Editing a minibinder against a Corynebacterium trypsin-like peptidase domain

The starting design was a 64-residue, largely helical minibinder that ended in a short strand, which lay along the surface of a trypsin-like peptidase domain-containing protein from Corynebacterium. All structures and binding outcomes described here are computational predictions, and none has been measured.

Target sequence: MLPSNLARITNGSRYCSGVLCTPDTVLTCAHFFRDVSGTTFIWIRGKRLVYKELKIIPGTDVAVLTLPTRISIAPDELPTFGPSPLPGALTATFGLGGTTRSNSHFRVRHGRFFMRVPFAMSRDRKTKVRPAGWIFNHNAAVLGDSGGPVYSNGKLFAVQSMIMAPGGVNTHVATVALVDEAMIR

Starting binder sequence: MIYYDLDDFSDEELRQLIIQQIAFIDFFAGERDSGELIAKVAGLNREELKEFYRDYISRFLEEA

Computed backbone of the complex, before any changes:
């Protein structure tokens, strides 16, 4: 069973993760929307929706989706925003990487926050994150985890964006895009 | 400070960003020549710093 606020976002065979932050607002990664074709679906709380509005947050890998209807969800099931934590703090990243739509189990990747970084950029130069965080996860983030919420001390502070994988070897280091509540207003 | 791209950094800010990230990559990826790389970066001009970032730092990062 998916966490009540976790979303799957699909476009054809591609997918990523997201988090419901208000009854009608989902945070996710921006890079997913660069090359979409056809209809993008949001799968949340047993519903399949098409977003009403897409807002790309300038200069970072964060997108905000406005849903066409309010999702029935208790207020304590929505995340509370908090600041990025201090180095060494425990983190938890929720995501759908390594899952299928027909078997929609989520993964939790437990890790440690290492540092804020003012800027990070992907190999193809198309994804930029500012400010970013670097997290070491005991179980590495994988394709499909992007857009998923990152928590420390029970507070949402980032979404999953990139991984460090020199030569295709996943180091368990994730680059996360820091978020704040102003993004969803 | 908000940085939209590499061109928004001063030469010294970009140098410090690269040095920080070399050290981080060495720690997690096992690169043993970080001291040599840091010394090299100290001598690079602005265009060489940007190229170093793209060729060394960014190539490790991919969406996921």
């Amino acid at each position: 069973m998916l966490p009540s606020n976790l979303a799957r976002i699909t476009n054809g065979s591609r997918y990523c993760s997201g988090v419901l932050c208000t009854p009608d607002t989902v945070l996710t990664c921006a890079h997913f929307f660069r090359d979409v074709s056809g209809t993008t679906f949001i799968w949340i709380r047993g519903k399949r929706l098409v977003y009403k509005e897409l807002k790309i947050i300038p200069g970072t890998d964060v997108a905000v989706l406005t849903l066409p209807t309010r999702i029935s969800i208790a207020p304590d099931e929505l995340p509370t925003f908090g600041p990025s934590p201090l180095p060494g703090a425990l983190t938890a990243t929720f995501g759908l990487g390594g899952t299928t739509r027909s078997n929609s189990h989520f993964r939790v990747r437990h890790g440690r926050f290492f540092m804020r970084v003012p800027f990070a950029m992907s190999r193809d130069r198309k994804t930029k994150v500012r400010p970013a965080g670097w997290i070491f996860n005991h179980n590495a983030a994988v394709l499909g985890d992007s857009g998923g919420p990152v928590y420390s001390n029970g507070k949402l502070f980032a979404v999953q964006s990139m991984i460090m994988a020199p030569g295709g070897v996943n180091t368990h280091v994730a680059t996360v895009a820091l978020v704040d509540e102003a993004m969803i207003r | 400070m908000i940085y939209y791209d590499l061109d928004d950094f001063s030469d010294e800010e970009l140098r410090q960003l690269i040095i920080q990230q070399i050290a981080f990559i060495d720690f997690f990826a096992g690169e043993r020549d970080s001291g040599e790389l840091i010394a090299k970066v100290a001598g690079l001009n602005r265009e060489e710093l940007k190229e170093f970032y793209r060729d060394y730092i960014s190539r490790f990062l991919e969406e996921a």

On the binder's first helix, F24 and F28 covered a hydrophobic patch that included target F114, W134, F136 and V173. Binder L6, F9, L17 and Y53 gathered around target P118, F119 and M121. The tail, binder residues 58 to 64, made backbone hydrogen bonds with target R123, A165, I163, S161 and S146, while binder E62 formed a salt bridge with target R123. Each variant was built on the template, meaning the best design up to that point, and ranked against it on predicted binding.

The first variant, A64L, ranked better and became the template. The binder's terminal alanine had touched target I163 and hydrogen bonded through its backbone with S146 and S161. Leucine kept contact with all of these and also reached target A141, V142 and Q160. It probably filled room that a methyl group had left empty, although contacts near the binder's N-terminus shifted too, including the loss of the salt bridge from binder D5 to target K128.

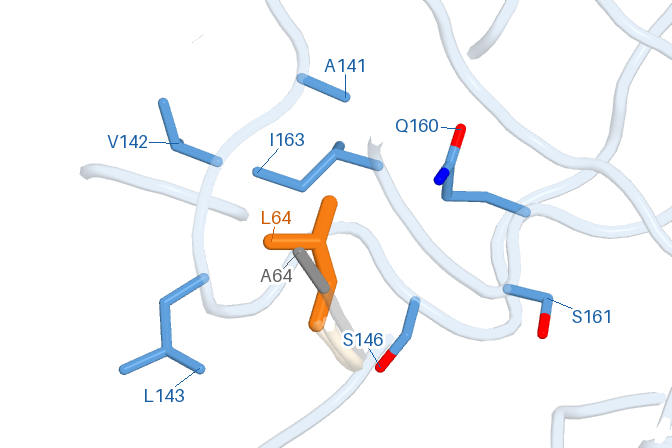
Binder edit A64L near target A141, V142, Q160 and I163, with the old side chain in gray, the new one in orange and target residues in blue. Dashes in these pictures mark polar contacts in a single prediction; the text goes by what most predictions agree on, which may be fewer bonds.

L6F/F60Y ranked worse. Binder L6 had only grazed target P118, and phenylalanine found no consistent partner. Tyrosine at binder position 60 behaved like the phenylalanine before it, resting against target P166 and keeping the backbone bond with A165. Binder Y4 lost a hydrogen bond to target R130, but these small differences do not clearly explain the decline.

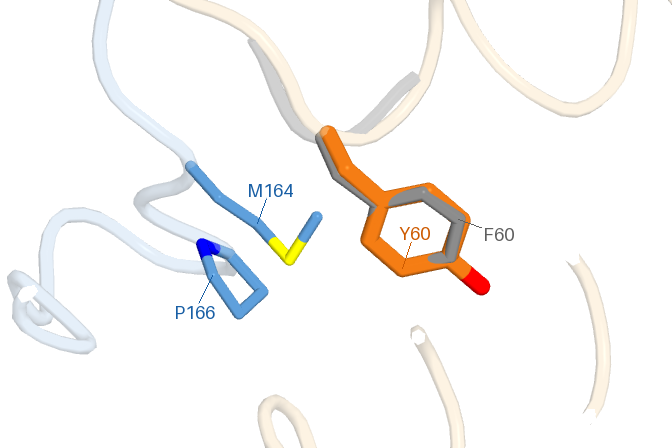
Binder edit F60Y beside target M164 and P166.

With D5E/F24G, the ranking was essentially unchanged, and the template stayed. Binder F24 had lain against target F114, W134, M164 and V173, whereas glycine only brushed F114 and W134. Binder E5 met target F119 and made a backbone hydrogen bond to R130, which D5 had hardly reached. Binder L6 and F9 also returned to target F119, and binder D8 paired with target R130. These gains may have offset the missing ring, so the tie does not show that F24 was dispensable.

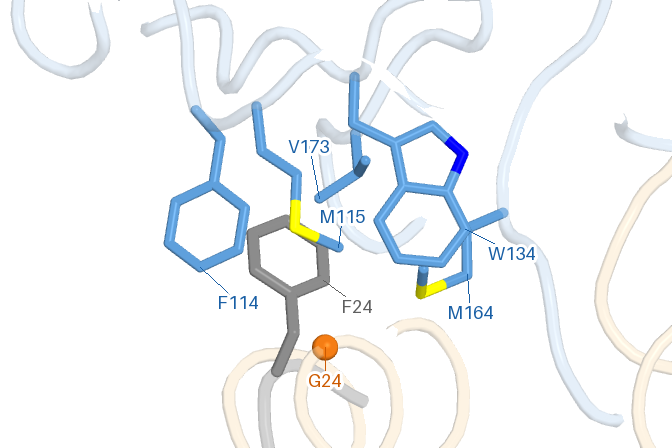
Binder edit F24G among target F114, W134, M164 and V173.

E63Y/L64Y fell below the template. At binder position 63, tyrosine gave up the salt bridge to target R34, hydrogen bonded to D124 and spread against S122 and M162. At position 64, tyrosine touched target V142, L143 and I163, but lost leucine's contacts with A141 and Q160 and its hydrogen bonds with S146 and S161, bonding to H31 instead. Adjacent rings may have been too bulky for the tail to seat as before.

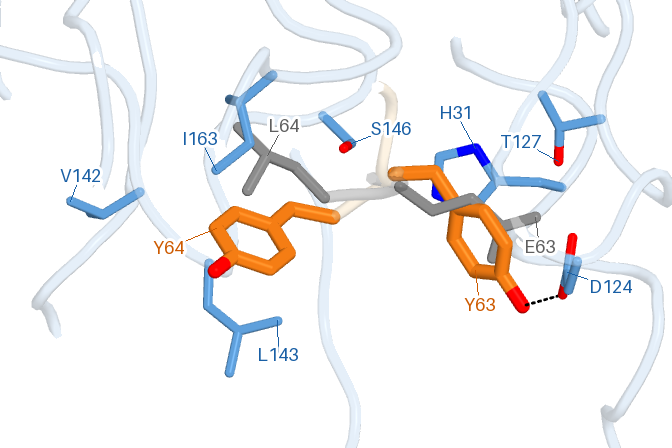
Binder edits E63Y and L64Y with target H31, D124, T127, V142 and I163.

L64F, made alone, also ranked worse. Phenylalanine touched everything that leucine's side chain had, plus target L143 and S146, yet the binder's backbone no longer hydrogen bonded with S146 or S161. Binder E63 also lost its packing against target T127. A rigid ring seems to have fitted this site less well than leucine, despite touching more of it.

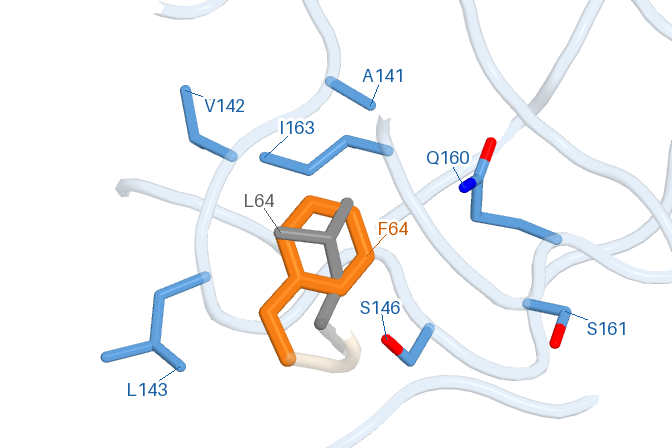
Binder edit L64F among target A141, V142, L143, S146 and I163.

R59S/E63A ranked better, and both edits were carried forward. Binder R59 had made only glancing contact with target R123, while serine offered it a backbone hydrogen bond and removed a positive charge from its neighborhood. Binder E63 had formed a salt bridge with target R34 and a hydrogen bond with T127, but also sat close to the negatively charged D124. Alanine shed all of these charged and polar interactions while still touching target H31 and T127. Relief of like-charge repulsion at either position could account for the gain, as could the new contacts of binder L6, F9 and L17 with target F119.

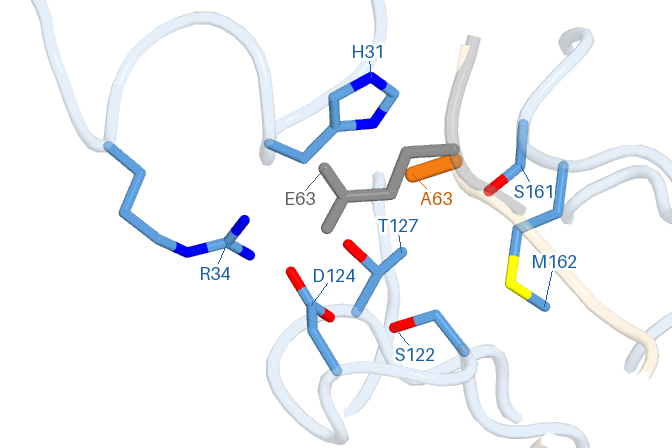
Binder edit E63A near target H31, R34, D124 and T127.

F28W/S58H ranked far worse, with no reliable bound structure from which to read new contacts. In the template, binder F28 had fitted against target F114, F136 and V173, and binder S58 had lain close against M121 while its backbone bonded with R123. Both replacements were larger, so crowding at either site is plausible but unproven.

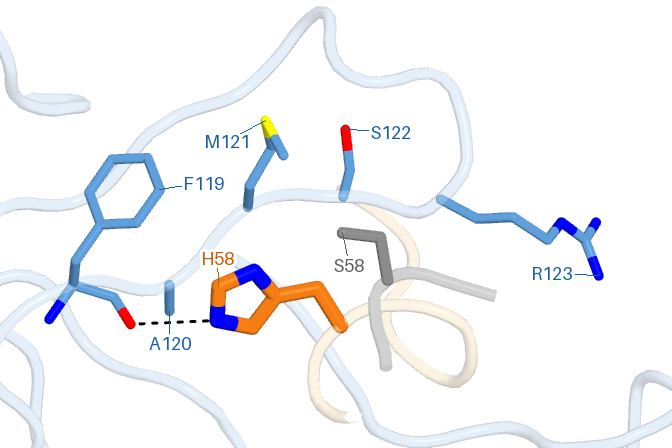
Binder edit S58H beside target M121, S122 and R123.

Y4F/L64N came out level with the template and was not kept. Binder F4 stayed against target G59, as tyrosine had, and also touched R130. Asparagine at binder position 64 lost contact with target A141 and L143, but made hydrogen bonds with Q160 and the backbone of V142, while its own backbone bonded with G144, S146 and S161. The site thus appeared able to accept a polar side chain of about leucine's size, perhaps because hydrogen bonds made up for lost hydrophobic contact.

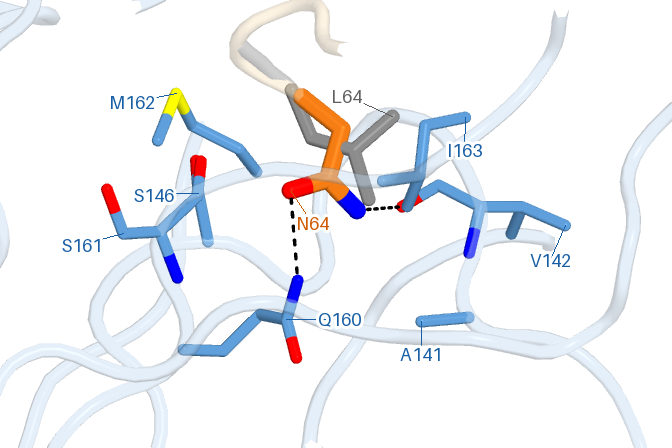
Binder edit L64N among target V142, S146, Q160, S161 and I163.

The single edit F28M ranked worse. Methionine on the binder still reached target F114 and V173, but lost the contact that phenylalanine had made with F136. Since methionine is also hydrophobic, the likely difference was shape: a flat aromatic ring covered this patch better than a thin, flexible chain.

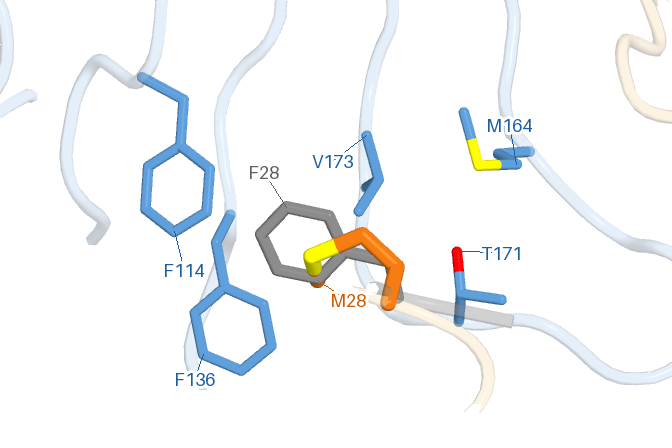
Binder edit F28M facing target F114, F136 and V173.

For F27V/E62R the ranking was far worse, and the complex could not be modelled with confidence. Binder F27 had been only a marginal neighbor of target F114. Binder E62 had held a salt bridge with target R123 and a backbone bond with I163. Placing arginine opposite arginine made the charge reversal the likelier cause, though this pair could not separate the edits.

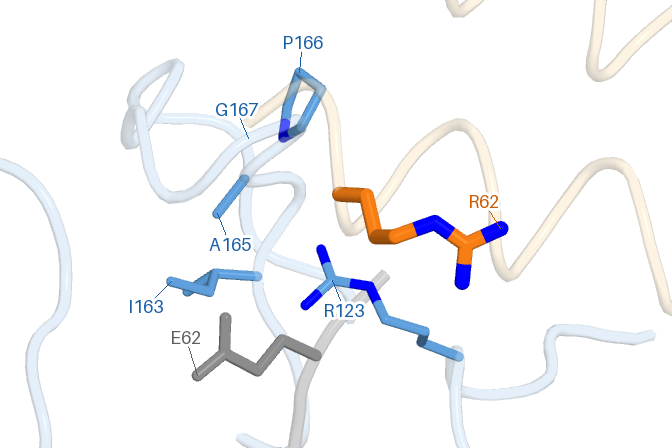
Binder edit E62R near target R123 and I163, with the variant laid onto the earlier design's pose.

F28Q/E62Q likewise ranked far worse and gave no trustworthy binding arrangement. Glutamine at binder position 28 put a polar amide in place of the ring that had faced target F114, F136 and V173. At position 62 it kept roughly the shape of glutamate but lacked the charge that had paired with target R123. Either loss, or both, could have been responsible.

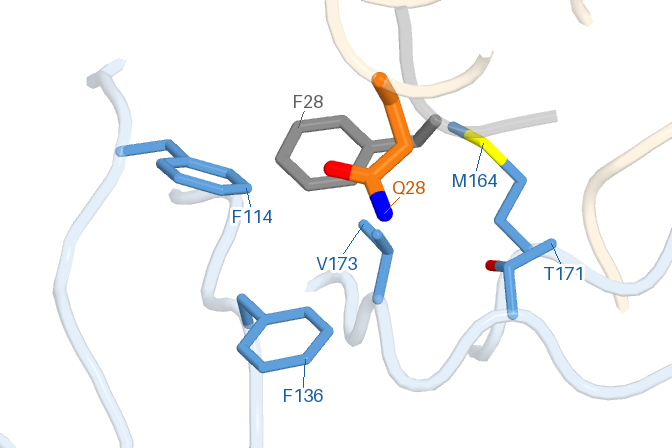
Binder edit F28Q facing target F114, F136 and V173.

F9L/L17W ranked worse. Binder F9 and L17 had both leaned against target P118 and F119. Leucine at position 9 made no lasting contact, and tryptophan at position 17 met target V117 and P118 but not F119. Binder Q21 also lost its hydrogen bond to the backbone of target F119. Together, the edits apparently loosened the binder's hold around this target loop.

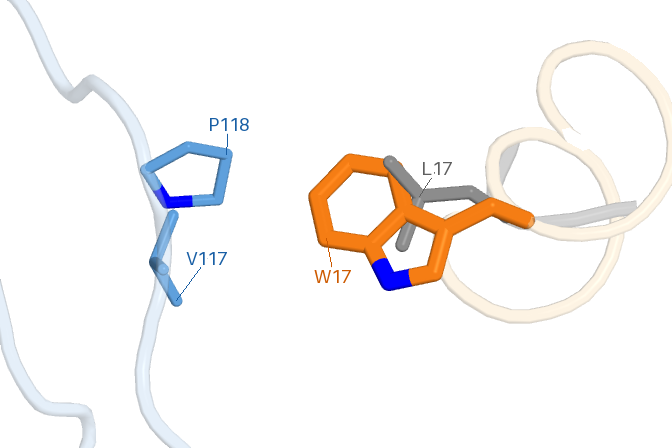
Binder edit L17W beside target V117 and P118, with the old binder laid onto the new pose.

L64M made no appreciable difference to the ranking, so leucine remained. Methionine on the binder kept the contacts with target V142, L143 and I163, but lost A141 and the backbone bond with S161. That bond was therefore not needed for an equal ranking, and its loss alone probably did not explain the result for L64F. A flexible chain may simply have been easier to accommodate than a ring.

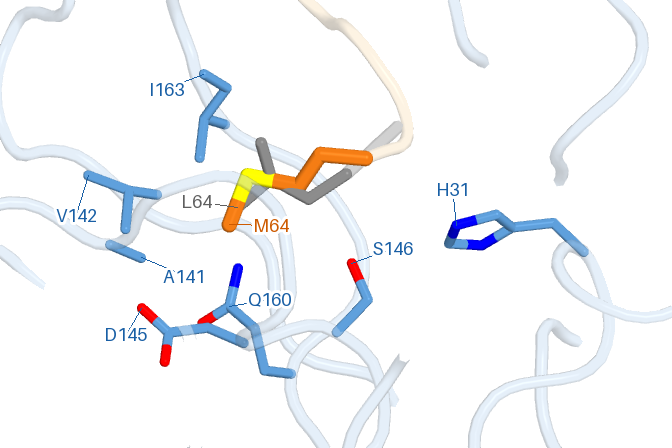
Binder edit L64M near target A141, V142, Q160 and I163.

E62R by itself ranked far worse, again leaving the binder without a dependable placement. This isolated the charge reversal from F27V and showed that it was sufficient for the drop. The likely reason is that the binder's attraction to target R123 became a repulsion, directly beside the backbone bonds that positioned the tail.

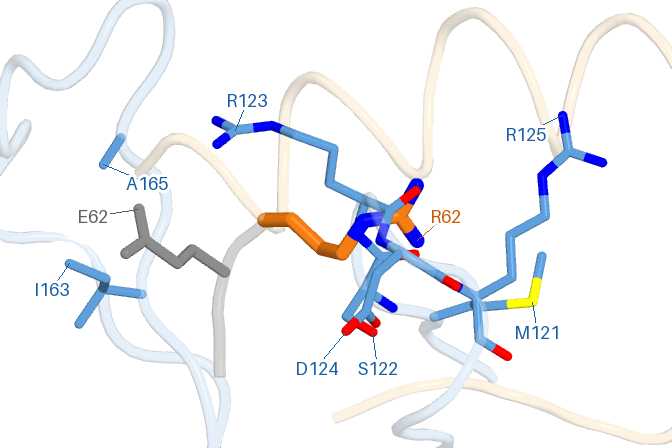
Binder edit E62R near target R123, R125 and I163, with the variant laid onto the earlier design's pose.

Y53F/L64I ranked better and took over as the template. Binder F53 kept tyrosine's contacts with target F119 and M121, losing only the hydrogen bond to the M121 backbone. Binder I64 touched target A141, V142, L143 and I163 and bonded with S161, just as leucine had. The contacts do not explain the improvement. A subtly closer fit is possible at either position, but neither edit can be credited alone.

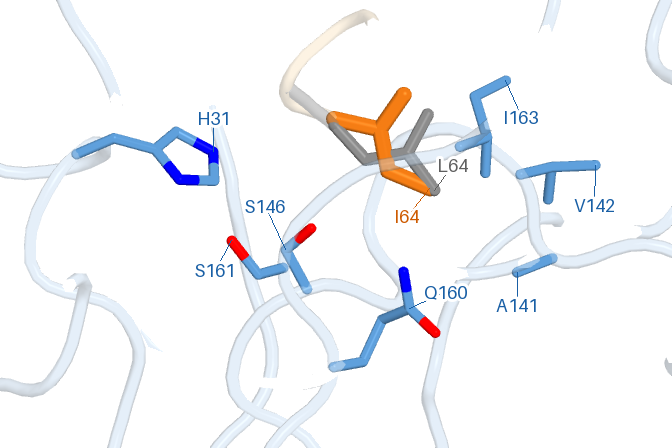
Binder edit L64I among target A141, V142, S161 and I163.

D5N/A63V ranked worse. Binder D5 had rested against target F119, while asparagine only skimmed F119 and K128. Valine at binder position 63 kept alanine's contacts with target H31 and T127 and added M162. On either side of it, however, binder L61 lost target M121 and binder I64 lost target L143. The branched side chain may have nudged the tail aside, although losing the charge at position 5 may also have mattered.

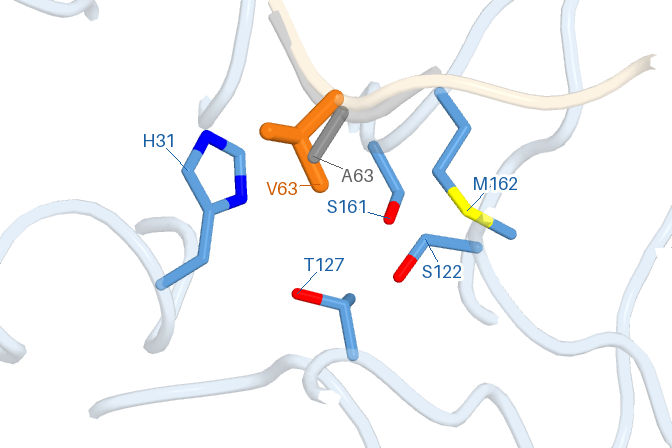
Binder edit A63V near target H31, T127 and M162.

S58A/L61Y ranked better, and the template took on both edits. Binder A58 lost serine's hydrogen bond to the backbone of target M121, but still touched that residue and kept its own backbone bond with R123. Binder Y61 also kept its backbone bond with target R123 and lay against M162 and M164, without leucine's contacts to M121 and W134. Aromatic rings often sit well against methionine, and alanine favors a helix more than serine does. Either could have helped, but the contacts themselves showed no evident gain.

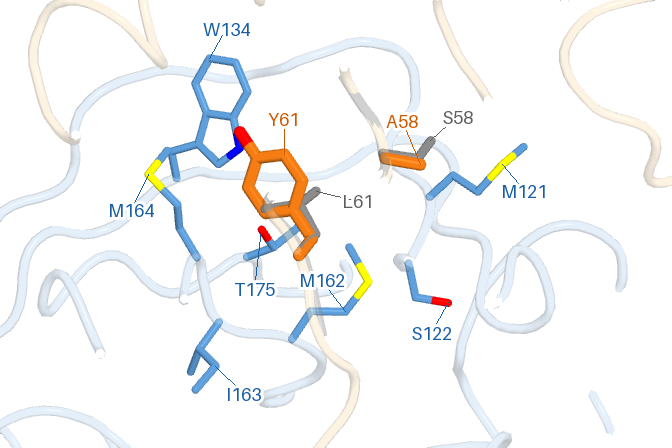
Binder edits S58A and L61Y with target M121, W134, M162 and M164.

D5E/Y61F ranked about the same and was not adopted. In this template binder D5 formed a salt bridge with target K128, and glutamate preserved it. Binder F61 kept the backbone bond with target R123 and the contacts with M162 and M164, and added W134. The tie suggests that tyrosine's hydroxyl contributed little at this position.

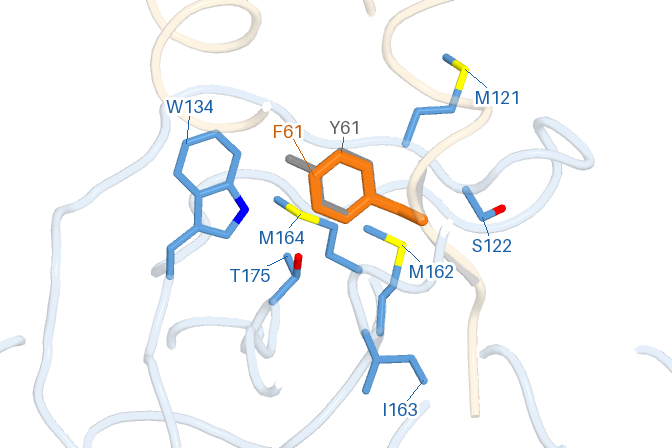
Binder edit Y61F near target W134, M162 and M164.

The best design overall was the one produced by S58A/L61Y. Relative to the start it carried Y53F/S58A/R59S/L61Y/E63A/A64I, ranked far better on predicted binding, and had a confidently modelled interface.

Final binder sequence: MIYYDLDDFSDEELRQLIIQQIAFIDFFAGERDSGELIAKVAGLNREELKEFFRDYIASFYEAI

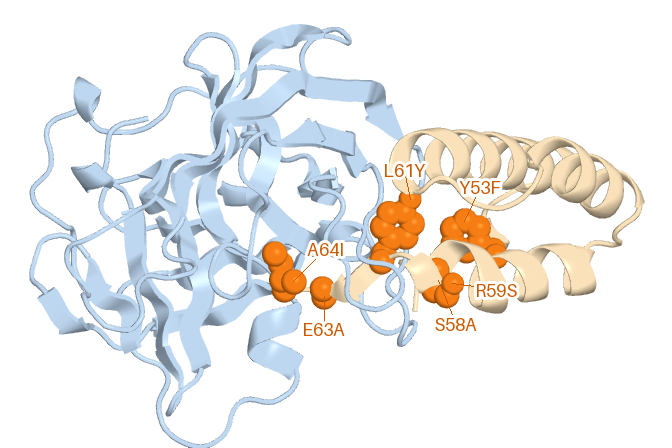
The final complex, with the target in pale blue, the binder in pale orange and the side chains that differ from the start as orange spheres.

For this target, the predictions favor a binder tail held by backbone hydrogen bonds to target R123, A165, I163 and S161. Its clearest need is glutamate at binder position 62, opposite target R123. Position 64 prefers a medium-sized side chain against target A141, V142, L143 and I163: isoleucine appeared in the best design, leucine beat alanine, and methionine and probably asparagine were tolerated. Small residues at binder positions 58, 59 and 63, and an aromatic ring at 61 against target M162 and M164, are also favored, though that evidence came from paired edits.

Beyond the tail, the predictions favor phenylalanine at binder position 28 against target F114, F136 and V173, and a hydrophobic cluster of binder L6, F9, L17 and F53 around target P118, F119 and M121. Binder F24 covers target W134 and M164, but how much it is needed remains uncertain. The choices to avoid are a positive charge at binder position 62, an aromatic ring at 64 and replacement of the phenylalanine at 28. Added bulk at positions 17, 58 and 63 also warrants caution, having appeared only in pairs that ranked worse.